Student: How does a nanobody grip a surface where acidic and basic side chains lie among greasy and aromatic ones? The target is a TonB C-terminal domain-containing protein from Lewinellaceae.

Target: MRSLFYVLFTFFIASLSLFGQTDPILEEVDQMPLYKAVCGDGEDPKFCADRAMLQYVYSSIVYPKQAVAKEAEGMVVISFVVEKNGMISNPTIYRDQVGYGAGEEVLRIVRAMNDNNPSWKPGIHEGKPVRVEYKLPVKFKLS

Starting nanobody: EVQLVESGGGVVQPGGSLRLSCVASRITGRLISMAWYRQTPGNQRDWLATIFYVGVTMYADSVKGRFTVSRDNAKNTVYLQMNSLRPEDTALYYCRDEVNDYWGQGTLVTVSS

This is the structural model for those sequences.
Amino acid sequence: MRSLFYVLFTFFIASLSLFGQTDPILEEVDQMPLYKAVCGDGEDPKFCADRAMLQYVYSSIVYPKQAVAKEAEGMVVISFVVEKNGMISNPTIYRDQVGYGAGEEVLRIVRAMNDNNPSWKPGIHEGKPVRVEYKLPVKFKLS
Amino acid sequence: EVQLVESGGGVVQPGGSLRLSCVASRITGRLISMAWYRQTPGNQRDWLATIFYVGVTMYADSVKGRFTVSRDNAKNTVYLQMNSLRPEDTALYYCRDEVNDYWGQGTLVTVSS
């Protein structure tokens, strides 16, 4: 009983220490995360991945009704972390120049990337999977 | 952090052509979305063209068909080819990293006969 309470007390202190030892989120790595895609033979995997990611995003977007009514255009940027296992975490609106629900619409699409299996190959730094911050731009243009 | 440097501006006659370059340095990732803007005195910066890392392009109606944006990802450079130039194209031209909201210093284009 006394050793268990001592362990819980040290766990509380160790929690503060472990908090300072959480894996960092990197922005610049040897190999950036890649959206998973089926690529052609000899195709550049980075180009193929980015094309597939953009196809998913733009095919999924619904231009918000209020944004159309206000003729609101501009850039939305969603920031998220690609985790070591290829899942995403902490999706947030980094920039929303459009308003009227546009940021939330892109946020919905990004969150859906986790629905089945990891949608990303993780970033690699010094031969190891690492946590990487990714910024996804989406341009809203009425044509 | 990211530095954008435009070049290639100058004086050209109406109907002429000019190619602008924007070189990026101190990059902390991919230049996912790069754009060209222009500004005349007393006015807001006008968007002209956007190019994504994968080469997809978008143009303002005012320059569509005359201007072509392209990029060389290996050199971290974005280009604006301007053809059939008109006096109303006279402006200060800016490169922008649309994701991180960095601007270059601008390069002056003057179209004058």

Tutor: It has to cover nonpolar patches without stranding charges away from water. Every structure and binding effect here is computed, and none is measured. Numbering is sequential along each chain, with no antibody scheme.

Student: The binder's Thr28, in CDR1, has no steady target contact. If I introduce lysine there, does predicted binding go down?

Tutor: No, it goes up. Lys28 lies against the target's Glu28 and forms a salt bridge, probably helped by its reach and charge. The binder's Arg30, Tyr53 and Val54 also gain contacts with target Asp50, Phe47 and Arg51, respectively. This variant becomes the incumbent.

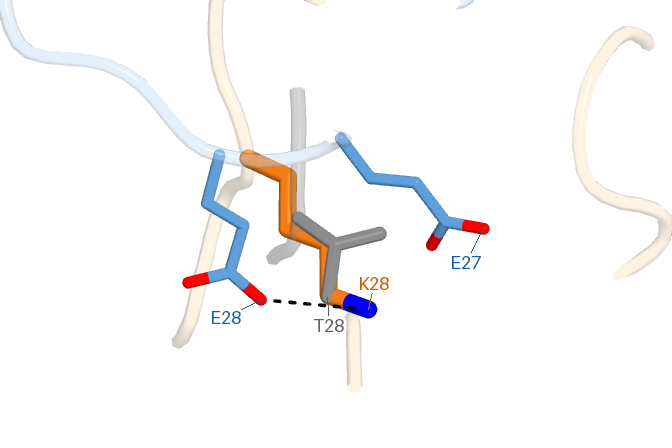
Lysine in place of Thr28 near target Glu27 and Glu28, with the old side chain gray, the new orange and target residues blue. Only one of the repeated predictions is pictured each time, with dashes for its possible hydrogen bonds; the text follows the consensus of the predictions, so the two can differ.

Student: Thr50 in CDR2 grazes the target's Lys139. Asparagine in its place: keep or toss?

Tutor: Toss; predicted binding worsens. Asn50 only brushes target Met75 and Lys139, and the binder's Glu98 loses its salt bridge to that lysine, which may explain the cost.

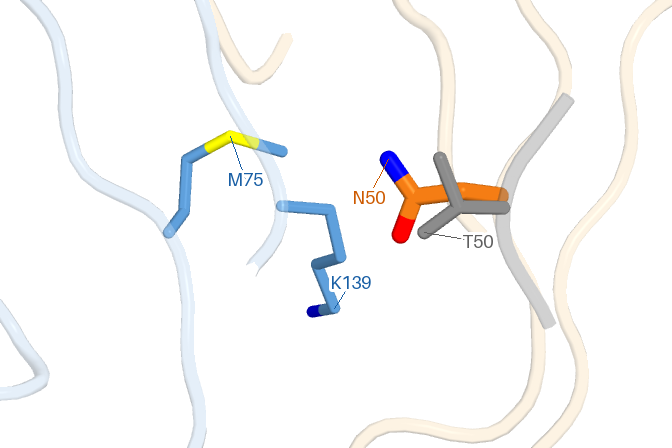
Asparagine in place of Thr50, with target Met75 and Lys139.

Student: Tyr53 in CDR2 rests on the target's Lys46 and Phe47. Should I expect arginine there to leave binding intact, or change it?

Tutor: Change it, much for the worse, and no reliable pose is predicted. Arginine presumably sacrifices aromatic packing while bringing positive charge toward that lysine.

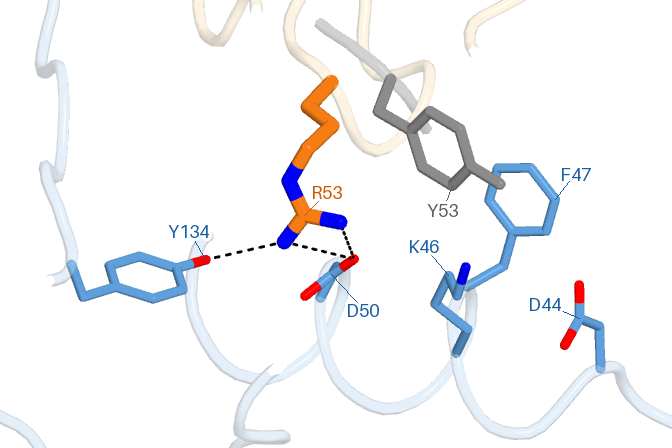
Arginine in place of Tyr53, with target Asp44, Lys46 and Phe47.

Student: Glu98 in CDR3 touches target Met75, makes a backbone hydrogen bond to Arg95 and pairs with Lys139. Would you expect tyrosine in its place to destabilise the complex?

Tutor: Yes, severely, and the predicted docking becomes uncertain. A neutral ring cannot supply the salt bridge and may be too bulky.

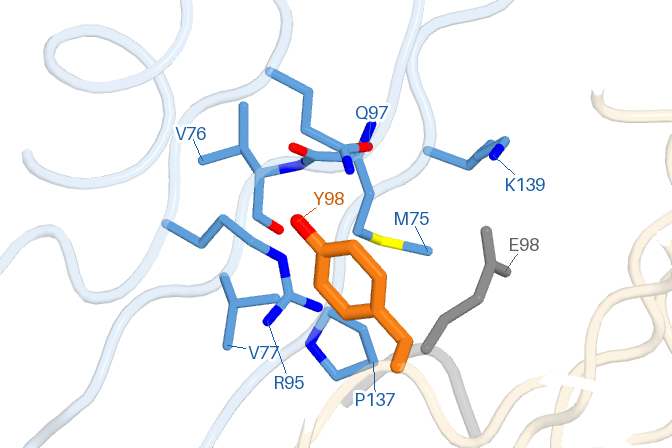
Tyrosine in place of Glu98, overlaid on the earlier pose, with target Met75, Arg95 and Lys139.

Student: Would a variant with aspartate in place of that Glu98 bind better or worse than the incumbent?

Tutor: Far worse, by prediction, again without a trustworthy pose. Aspartate keeps the charge but is one carbon shorter, so reaching the target's Lys139 probably takes glutamate's length too.

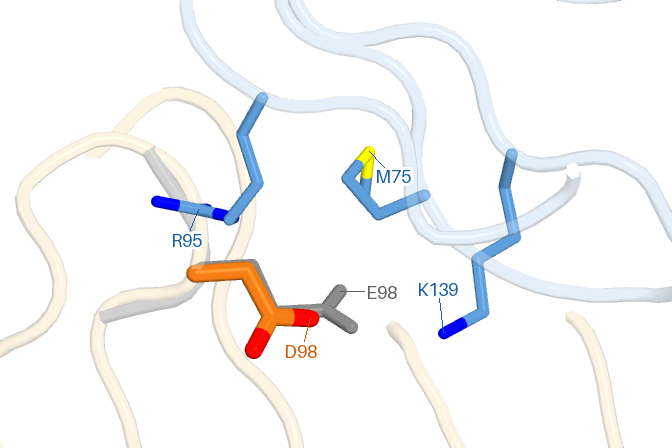
Aspartate in place of Glu98, overlaid on the earlier pose, with target Met75, Arg95 and Lys139.

Student: Ser33 in CDR1 sits against the target's Pro137. If I introduce asparagine, does predicted binding go down?

Tutor: Yes, sharply, and no convincing pose emerges. There may be little room beside the proline for anything larger than serine.

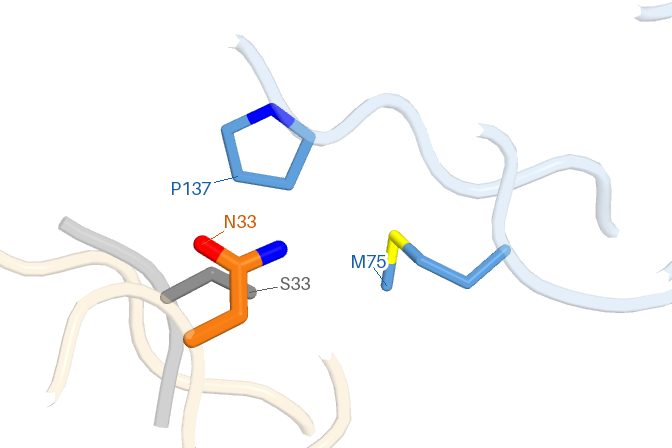
Asparagine in place of Ser33, with target Met75 and Pro137.

Student: Phe52 in CDR2 presses on target Leu54 and Lys139. Isoleucine there: keep or toss?

Tutor: Toss; predicted binding worsens greatly. Ile52 merely skims target Leu54 and Tyr58. It is still hydrophobic, but apparently cannot fill the space as the broad ring does.

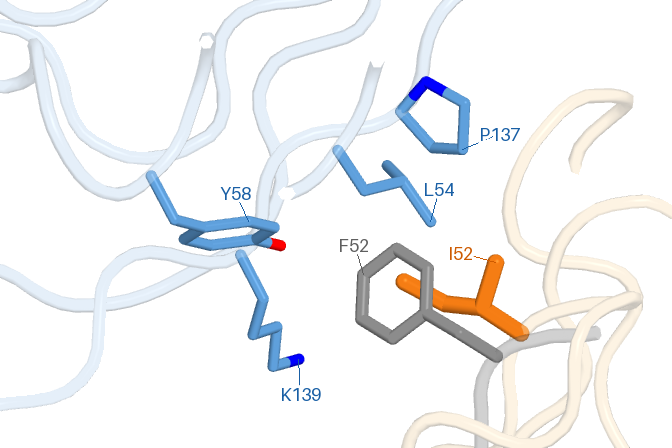
Isoleucine in place of Phe52, with target Leu54, Tyr58 and Lys139.

Student: Ile32 in CDR1 contacts target Tyr134 and Pro137. Should I expect tyrosine there to change binding?

Tutor: Yes, for the worse, by prediction. Tyr32 keeps both contacts and adds target Lys135, while the binder's Gly29 gains a backbone hydrogen bond to target Glu28. But the binder's Lys28 loses its packing on Glu28, and Arg30 trades packing on target Lys46 and Asp50 for Met32, with its charge still near Lys46. The ring seems to disturb its own loop.

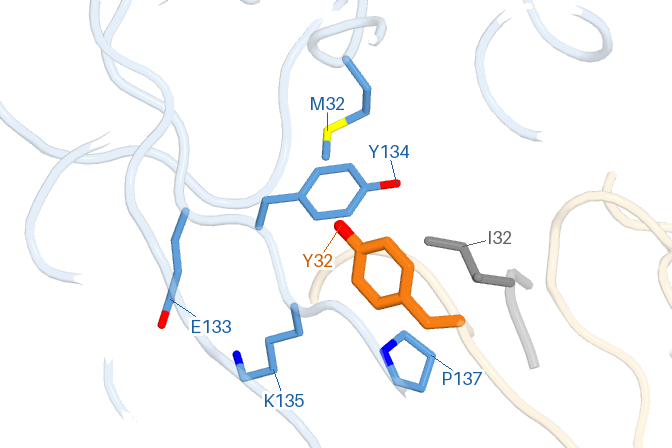
Tyrosine in place of Ile32, with target Tyr134, Lys135 and Pro137.

Student: Met58 in CDR2 lies against target Tyr58 and Lys139. Would you expect glutamine in its place to destabilise the complex?

Tutor: Yes, the complex is likely much less stable, with no dependable pose. Glutamine is similar in length, but its polar amide probably suits the tyrosine ring and lysine's carbon chain poorly.

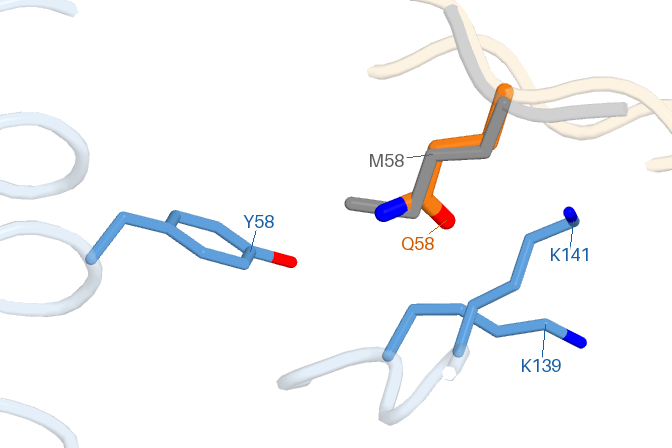
Glutamine in place of Met58, with target Tyr58, Lys139 and Lys141.

Student: Gly29 in CDR1 hardly reaches the target's Met32. Would the methionine variant bind better or worse than the incumbent?

Tutor: Far worse, in a prediction that settles on no clear pose. A long, greasy side chain may fit badly here, though there are no contacts to confirm that.

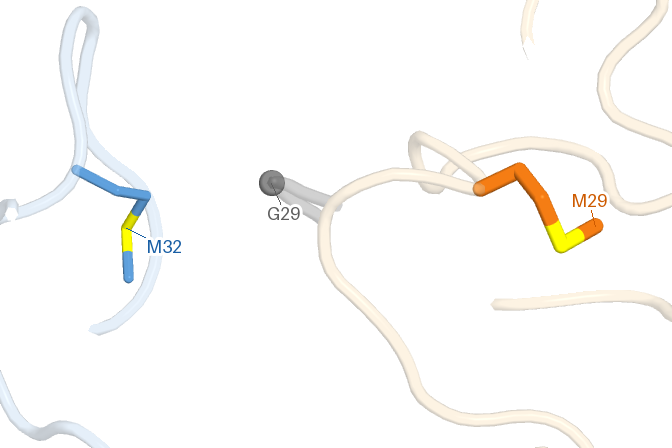
Methionine in place of Gly29, overlaid on the earlier pose, with target Met32.

Student: If I introduce asparagine in place of that Gly29, does predicted binding go down?

Tutor: No, it rises greatly. Asn29 nestles against the target's Met32 and hydrogen-bonds to the backbone of Glu27. So a side chain can fit, and a short polar one seems to supply a bond that methionine's cannot. This is the new incumbent, with Lys28 retained.

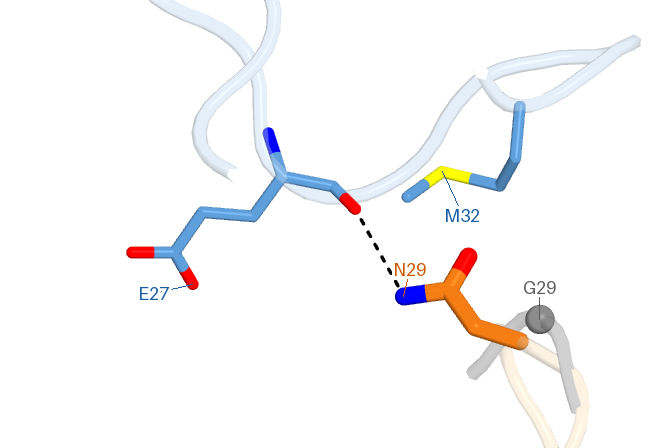
Asparagine in place of Gly29, with target Glu27 and Met32.

Student: Tyrosine in place of Ser33, which touches the target's Pro137: keep or toss?

Tutor: Toss; predicted binding falls steeply and the pose is unresolved. Both larger replacements fare badly, consistent with a cramped spot.

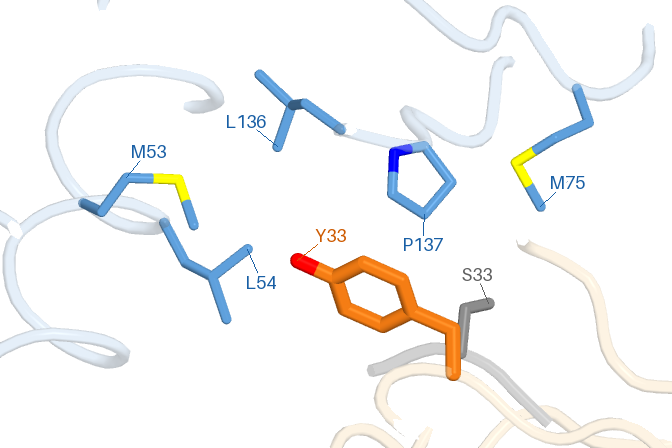
Tyrosine in place of Ser33, with target Leu54, Met75 and Pro137.

Student: Arg30 in CDR1 leans on target Lys46 and Asp50, forming a salt bridge with the latter. Should I expect glutamate there to leave binding intact, or change it?

Tutor: Leave it about intact, by prediction. Glu30 has no lasting target contact, and the binder's Asn29 loses its hydrogen bond to Glu27. The contacts don't explain why this costs so little. The incumbent stays, with Arg30.

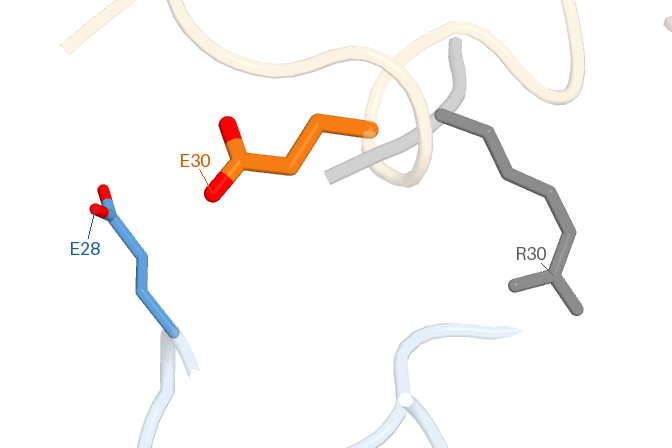
Glutamate in place of Arg30, with the old binder overlaid on the new pose and target Glu28 drawn.

Student: Tyr53 now hydrogen-bonds to target Asp44 besides touching Lys46 and Phe47. Would you expect arginine there to destabilise this incumbent's complex?

Tutor: Yes, it is likely much destabilised. Arg53 only grazes target Asp50 and Tyr134. The binder's Val99 gains a backbone hydrogen bond to target Arg95, but Asn29 loses both its contacts and Arg30 leaves target Lys46. The tyrosine ring probably helps seat both CDR1 and CDR2.

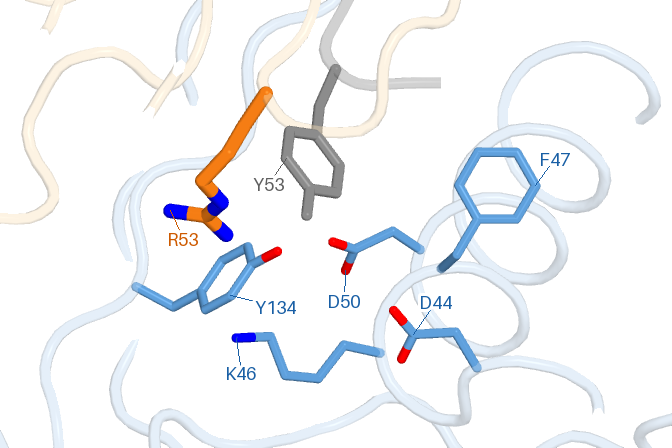
Arginine in place of Tyr53, with target Asp44, Phe47, Asp50 and Tyr134.

Student: Val99 in CDR3 rests on target Lys135 and Pro137. Would the threonine variant bind better or worse than the incumbent?

Tutor: Better, by prediction, so it takes over. Thr99 touches the same residues, leaving the gain unexplained by contacts. Perhaps a hydroxyl on a valine-like shape suits these partly polar surroundings.

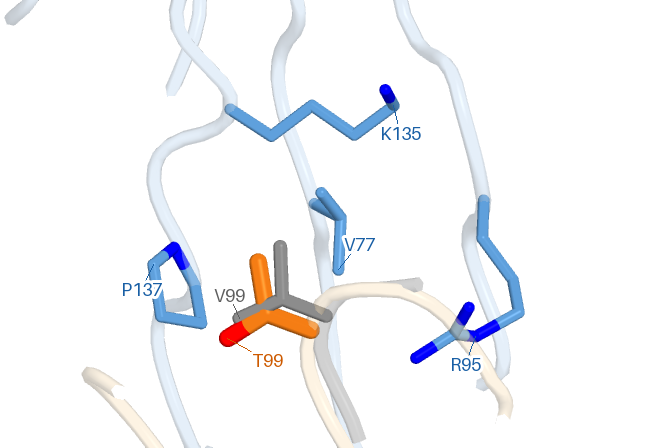
Threonine in place of Val99, with target Arg95, Lys135 and Pro137.

Student: Which design comes out best, and what does this target want?

Tutor: The one carrying the Lys28, Asn29 and Thr99 mutations. It is predicted to bind far better than the start, with a confidently modelled interface.

Final nanobody: EVQLVESGGGVVQPGGSLRLSCVASRIKNRLISMAWYRQTPGNQRDWLATIFYVGVTMYADSVKGRFTVSRDNAKNTVYLQMNSLRPEDTALYYCRDETNDYWGQGTLVTVSS

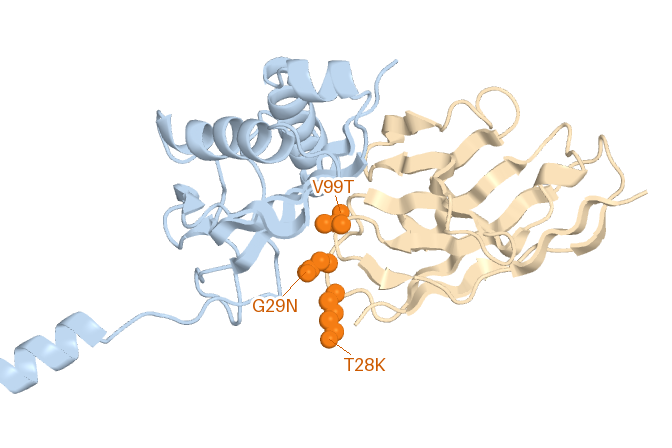
The final complex, with the target pale blue, the binder pale orange and the changed side chains as orange spheres.

Tutor: In CDR1, the predictions favor a positive residue at 28 for target Glu28, a short hydrogen-bonding one at 29 for the Glu27 backbone, and isoleucine at 32 and little serine at 33 against Pro137. The binder's Arg30 appears dispensable despite its salt bridge.

In CDR2, they favor aromatic rings at 52 and 53, against target Leu54 and Phe47 respectively, and nonpolar methionine at 58. In CDR3, they favor glutamate's charge and length at 98 for target Lys139, and threonine at 99. The binder's framework Trp47 and Asp61 also meet target Lys141, though neither is varied.

They argue against extra bulk at binder positions 32 and 33, methionine at 29, losing either CDR2 ring, a polar amide at 58, and anything that unsettles Glu98's salt bridge, including asparagine at 50.